A site that mixes exposed aromatic and aliphatic side chains with positive charges and open stretches of backbone sets a binder several chemical tasks at once. It has to cover the nonpolar surface without burying polar groups that then lack a partner. The target here, a bacterial TlpA family protein disulfide reductase, presents such a site.

Target sequence: MHLPLQLKIKTLTLLSIFLLFSLGNGEADVQQKAPDFTLGDLSGNTVSLKDYRGQIVLLDFWATWCVPCRKSIPELVELRKKYRNKELVIFGLSIDDPQHYDNKYLLGFKKRLKINYRVLRADEKVIKDYLGIKPAGIPILFIIDRKGRIVDKVIGFVPGEAERSLKKLL

Starting design, a 73-residue minibinder: MEELENLSDEELVRLFIEAMERMGGGEVTPEDVEEFYEDQKDDPDRMPPPTDPDSPYYQAYLAFQILLRRRRR

A model of the two together, with the target as the first chain:
Amino acid sequence: MHLPLQLKIKTLTLLSIFLLFSLGNGEADVQQKAPDFTLGDLSGNTVSLKDYRGQIVLLDFWATWCVPCRKSIPELVELRKKYRNKELVIFGLSIDDPQHYDNKYLLGFKKRLKINYRVLRADEKVIKDYLGIKPAGIPILFIIDRKGRIVDKVIGFVPGEAERSLKKLL
Amino acid sequence: MEELENLSDEELVRLFIEAMERMGGGEVTPEDVEEFYEDQKDDPDRMPPPTDPDSPYYQAYLAFQILLRRRRR
Repeated sequence: MHLPLQLKIKTLTLLSIFLLFSLGNGEADVQQKAPDFTLGDLSGNTVSLKDYRGQIVLLDFWATWCVPCRKSIPELVELRKKYRNKELVIFGLSIDDPQHYDNKYLLGFKKRLKINYRVLRADEKVIKDYLGIKPAGIPILFIIDRKGRIVDKVIGFVPGEAERSLKKLL
Repeated sequence: MEELENLSDEELVRLFIEAMERMGGGEVTPEDVEEFYEDQKDDPDRMPPPTDPDSPYYQAYLAFQILLRRRRR
């Protein structure tokens, strides 16, 4: 009787079926190369993700109307201060509608919250590439290693989790 | 929506807080809700309408829309 072999075959088959079902939303996930982008900051300068190879990149998807997002910001500010000599870069990717929230408004918001990292304006392509066609919600933080791979994804504001994940790369 | 209209302002704030805490984790206070209201009151369309009735955002959106309407009068 080939019970151990049959179990291995069934395990591999179930794993294959699971992988097929996990492709439904199109969102970015762990172990994937981070989707590239070129986005404008609040001063009109551009940022391309590929230019940050060799550095650890945190991407925080947020909006001014998202209360939990706004509560996560002080933690990211402190992470930037604490790890500025470790080649860490943080980008806040705002999904705010530019027709309702222009760059002047977001700059005022950035100053009020003492955001010390660059804020970029997410476009529809970046939102789809990272969050998928039916986003579960924000905030979502992506942690990208020096080779440009997503090594962690923190859904919601989970105090301390961003730093725990960052320390694994240091 | 009609059930939420019967709630007091205090009950709606509590529902908004509970929904926001489920969405993002961490504590949300009444002061956080007031700051949020001050940022949103001039343009009620700034919160995008929800598409998923099972998300915590859906409850937060409905509760907040009622609060906005009541405070504008």

On the target, W65, V67, P68, I138 and F157 supply nonpolar surface, H100, Y101 and Y105 add more polar rings, and R70, K71, R112 and K134 carry positive charge. Every structure and outcome below is a prediction, with no measured affinity behind it. Each step is compared with the working design, the best one so far.

## Step 1: F36I

What happens when F36I replaces a ring in the binder's second helix with a branched aliphatic side chain?

The substitution is predicted to be beneficial and is kept. F36 rests against target W65 and V67, and I36 holds both while also reaching R70. Binder E35 gains a salt bridge to R70, binder D32 meets V67 and binder D45 meets target H100, although binder F16 leaves V67. The smaller side chain may let this helix settle closer to the target.

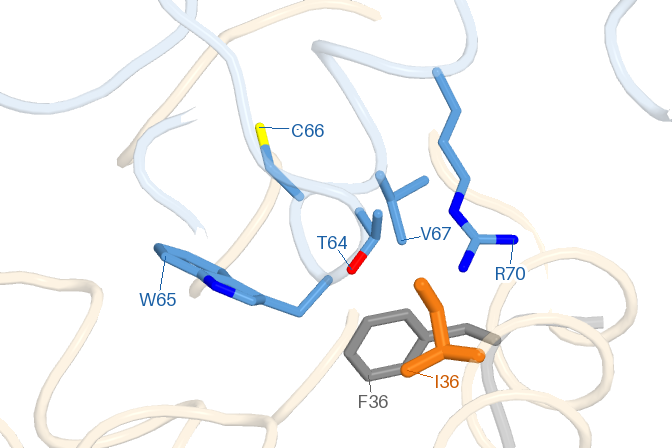
F36I, with the old side chain gray, the new one orange, and target residues including W65, V67 and R70 blue. Dashes in these pictures mark polar contacts in a single prediction; the discussion ignores those that don't recur across predictions.

## Step 2: M23F

How does the first helix take an aromatic ring, through M23F?

The calculation strongly favors it, and F23 joins the working design. M23 lies against target W65 and C66, whereas F23 spans W65, G137 and I138. Elsewhere, binder F16 returns to V67, binder D32 packs against K71, and binder G26 gains a backbone hydrogen bond with target F157. A broad, rigid ring plausibly fills the space between two target loops better than flexible methionine.

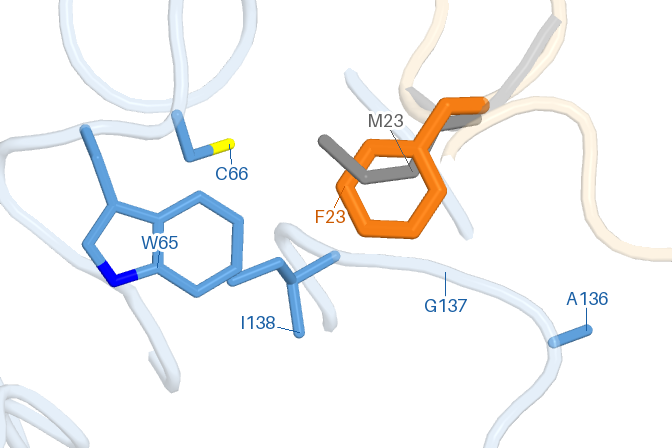
M23F beside target W65, C66, G137 and I138.

## Step 3: P48A

What comes of P48A, in a binder loop?

It is predicted to be highly deleterious, so P48 stays. Both proline and alanine touch target W65, and the contacts alone do not explain the difference. Proline may hold the loop in shape or fit the tryptophan ring more fully.

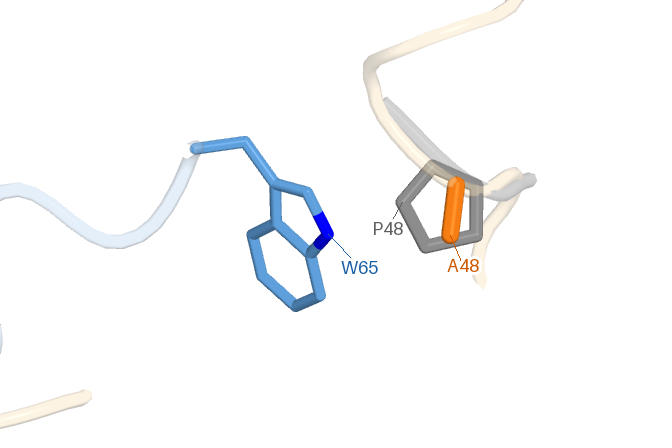
P48A next to target W65.

## Step 4: Y57L

How does the design respond to Y57L in its third helix?

This is computed to be very unfavorable and is dropped. Y57 packs against target W65, while leucine only grazes G137. Binder F23 also loses W65, and the hydrogen bond from binder G26 to target F157 disappears. The tyrosine's reach and flat face seem to support the packing around it.

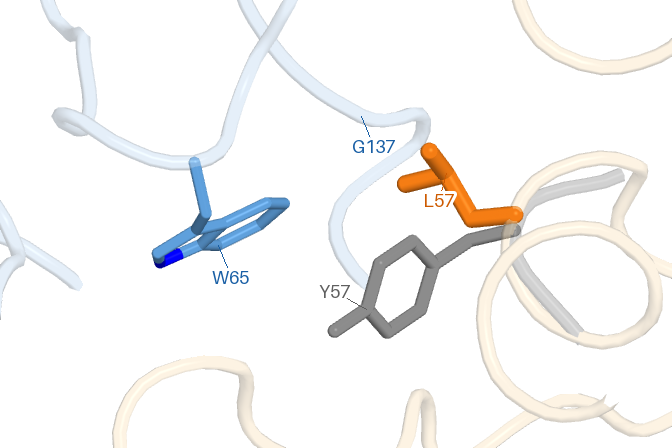
Y57L with target W65 and G137.

## Step 5: E27Q

What follows when E27Q removes a negative charge from the loop after the first helix?

The change is predicted to be neutral, and the working design retains E27. Either side chain only brushes target K71, which suggests that this charge contributes little.

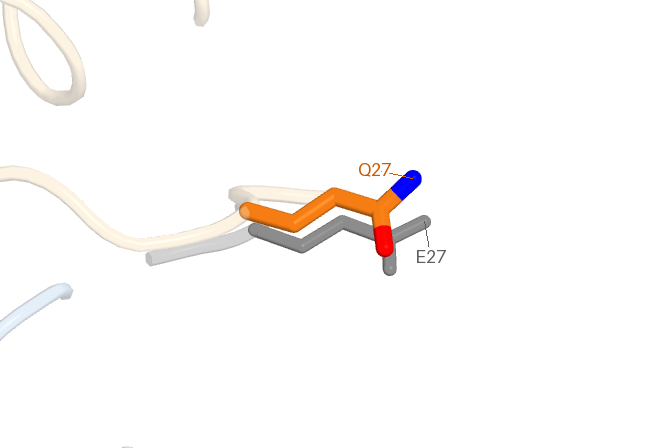
E27Q, with no target residue near enough to be drawn.

## Step 6: F16V/G26R

What is the effect of F16V/G26R, which shrinks a first-helix side chain and puts arginine in the following loop?

The pair is strongly disfavored by the calculation and is discarded. In the working design, F16 covers target V67 and G26 makes a backbone hydrogen bond with target F157. The variant cannot be placed reliably, so its contacts are unknown. Lost packing, a disturbed loop or both could be responsible.

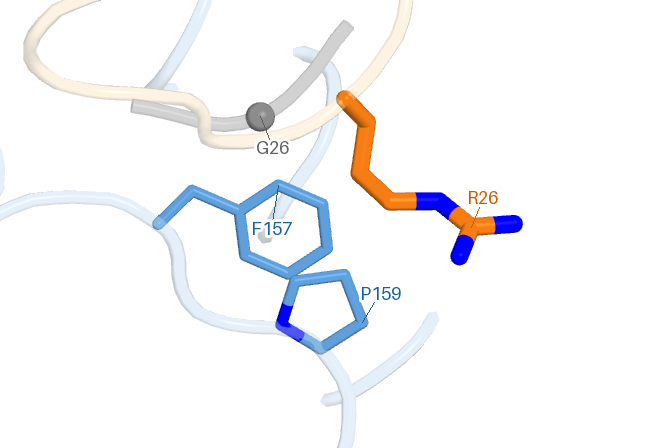
G26R near target F157 and P159.

## Step 7: D32N/R46A

How does the binder fare with D32N/R46A, which removes one charge from the second helix and another from the loop after it?

Together they are predicted to be very harmful, and neither is kept. D32 forms a salt bridge with target K71 and touches V67. R46 hydrogen-bonds to the backbone of target H100 and lies against H100, Y101 and Y105. No dependable arrangement emerges for the variant. Asparagine cannot form a salt bridge and alanine lacks arginine's reach, but their effects cannot be separated here.

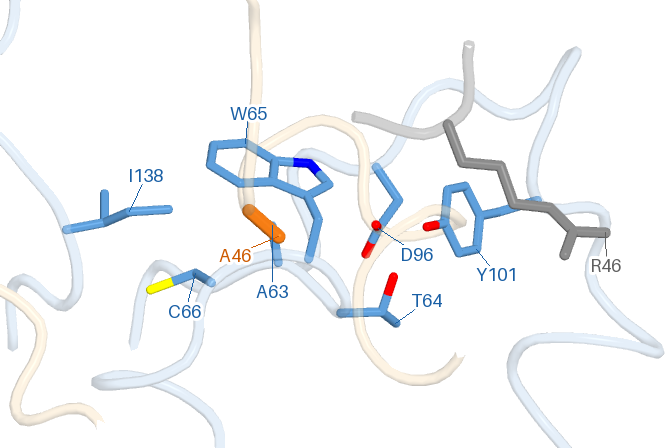
R46A, laid onto the earlier design's pose, with target residues including W65, D96 and Y101.

## Step 8: G24V

What does adding a side chain to the first helix through G24V do?

The result is computed to be highly unfavorable, and glycine remains. G24 pairs its backbone with that of target F157 through a hydrogen bond, while the valine variant has no trustworthy placement. Such a close approach probably leaves no room for a branched side chain.

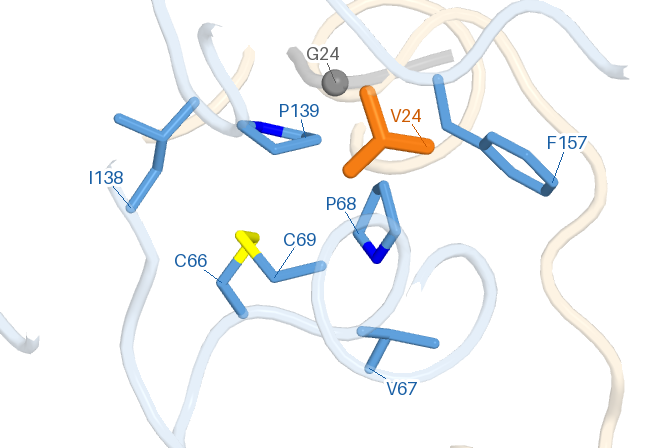
G24V, laid onto the earlier design's pose, among target residues including P68, P139 and F157.

## Step 9: I66A/R72A

What results from trimming two side chains in the binder's third helix with I66A/R72A?

The pair is predicted to be helpful, and both alanines are carried forward. Neither position has a lasting contact with the target before or after, and binder Q40 loses a hydrogen bond to target Y101. The contacts therefore do not explain the gain. Alanine's preference for helices might contribute, though neither substitution can be credited alone.

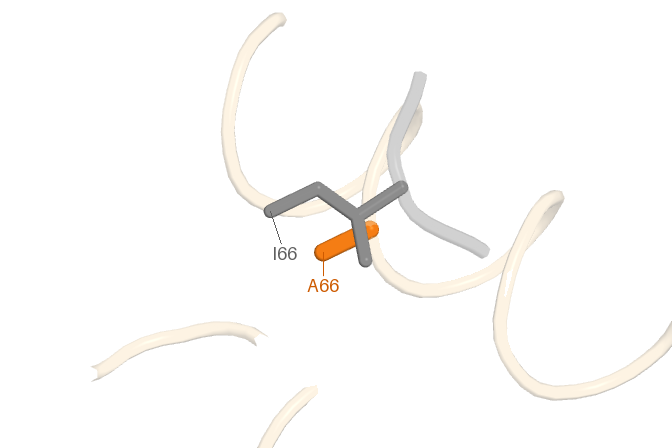
Binder I66A, with no target residue close enough to show.

## Step 10: G24L/E35Q

How does G24L/E35Q, which alters both the first and second helices, turn out?

The calculation heavily disfavors it, leaving the working design unchanged. Beforehand, G24 bonds to the backbone of target F157 and E35 only skims target R70. Afterward, the binder's position is uncertain. Crowding by leucine would agree with the G24V result, but E35Q may share the blame.

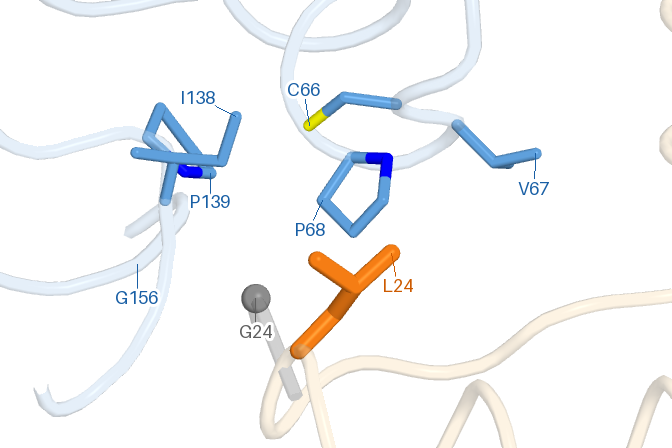
G24L with target residues including P68, I138, P139 and G156.

## Step 11: M20Q

What happens when M20Q puts a polar amide on the first helix?

It is predicted to be strongly deleterious, so methionine stays. M20 sits against target P68. Glutamine keeps that contact, adds V67 and hydrogen-bonds to the backbone of W65 and V67, while binder M47 gains contact with W65. However, binder F16 loses V67, binder G26 loses its bond to F157, and binder D32 no longer packs against K71. The new bonds may not repay these losses and the cost of stripping water from an amide.

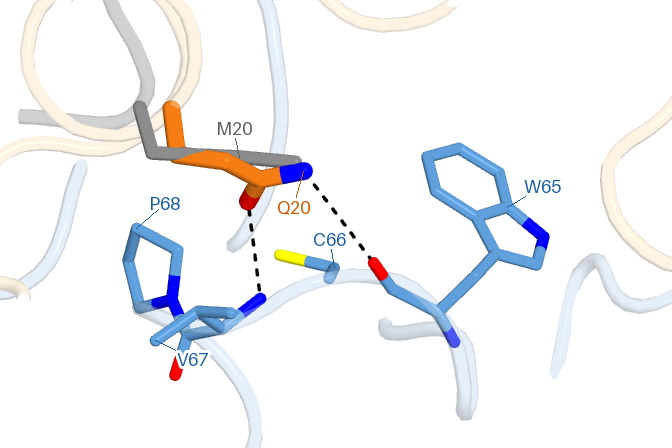
M20Q beside target W65, C66, V67 and P68.

## Step 12: M47L

What comes of M47L, an exchange of nonpolar side chains in a binder loop?

The substitution is predicted to be harmless but no real gain, and it is not adopted. M47 lightly touches target W65 and Y101, whereas leucine packs against W65. That extra contact apparently adds little, perhaps because other binder residues already cover the ring.

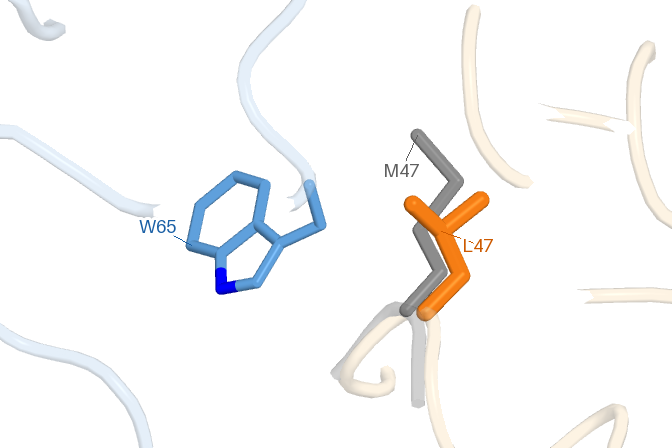
M47L next to target W65.

## Step 13: G25A/E35Q

What is the outcome of G25A/E35Q, which adds a methyl group just after the first helix and neutralizes an acid in the second?

It is computed to be very unfavorable and is set aside. G25 makes only glancing contact with target P68 and F157, as E35 does with R70, yet the variant yields no reliable complex. The loop may need glycine's small size or backbone freedom. E35Q is never tested alone, however, so the lost charge could matter both here and in step 10.

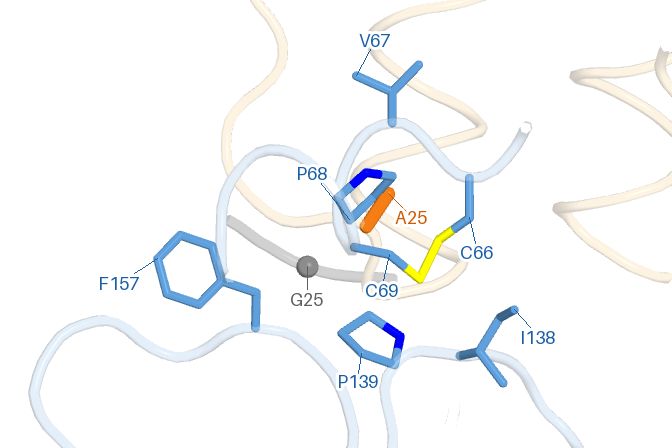
G25A, laid onto the earlier design's pose, with target residues including V67, P68 and F157.

## Step 14: V28I/D45T

How do the two loop substitutions V28I/D45T affect the design?

Their combined effect is predicted to be neutral, and neither is retained. I28 keeps valine's contact with target V67 and adds P68, while binder D32 loses V67. D45 grazes target H100, and T45 grazes both H100 and Y101. These small shifts may be unimportant or may cancel.

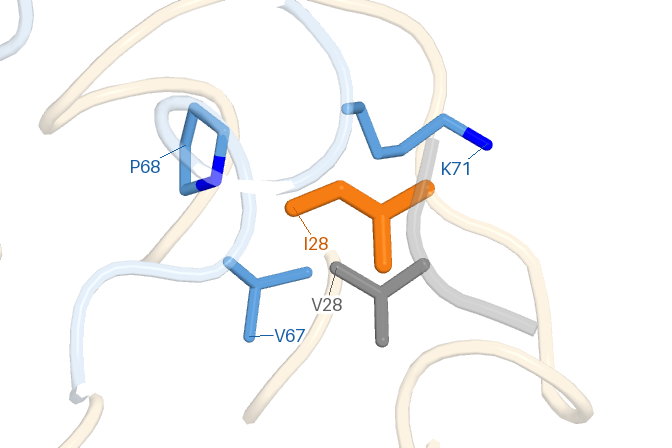
V28I with target V67, P68 and K71.

## Step 15: E27Y/M47F

What happens when E27Y/M47F places aromatic rings in two binder loops?

The pair is predicted to be harmful and is not kept. Position 27 goes from brushing target K71 to bonding with it through the binder's backbone. Position 47 goes from light contact with target W65 and Y101 to packing against W65. These closer contacts do not account for the decline, and neither ring is tested separately.

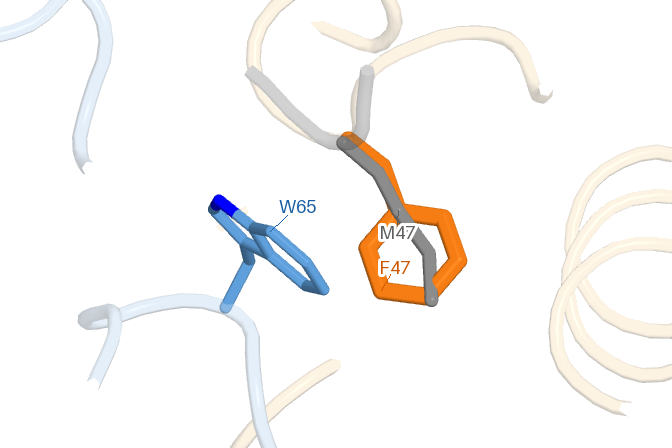
M47F beside target W65.

## What this target wants

The best design overall comes from step 9. It carries M23F/F36I/I66A/R72A, is strongly favored by the calculation over the start, and has a confidently predicted interface.

Final sequence: MEELENLSDEELVRLFIEAMERFGGGEVTPEDVEEIYEDQKDDPDRMPPPTDPDSPYYQAYLAFQALLRRRAR

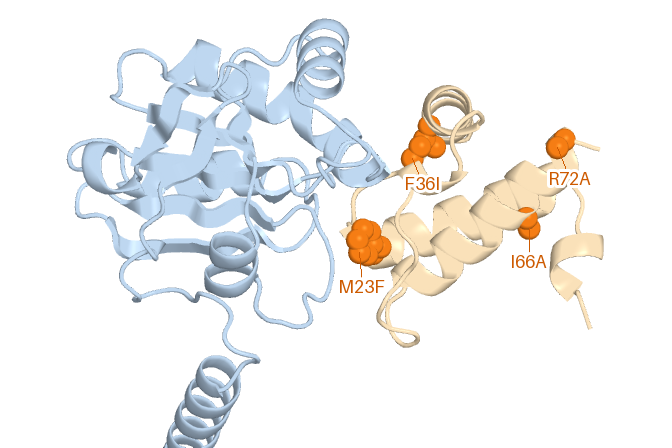
The whole final complex, with the target pale blue, the binder pale orange and the side chains that differ from the start as orange spheres.

The predictions favor a well-fitted nonpolar cover for target W65, V67 and P68. Around W65, that means binder phenylalanine at 23, which also reaches target G137 and I138, isoleucine at 36, proline at 48 and tyrosine at 57. Binder F16 and V28 cover V67, and methionine at 20 suits the surface at P68 much better than glutamine does. Binder glycines at 24 and 26 bond to the backbone of target F157, with the clearest evidence for keeping glycine at 24.

Around this core, the modelled binder pairs acids with the target's positive charges: D32 with K71, D39 with R70 and R112, and D52 with K134. Binder R46 lies against target Y101 and Y105. None of these four binder residues is tested alone.

The predictions argue against adding side chains within binder G24 to G26, shrinking P48 or Y57, making position 20 polar, or removing D32 and R46 together. Conservative substitutions at binder 27, 28, 45 and 47 are tolerated without gain, whereas aromatic rings at both 27 and 47 are disfavored. An added contact is not enough to make a design better, so each should be weighed against what it displaces.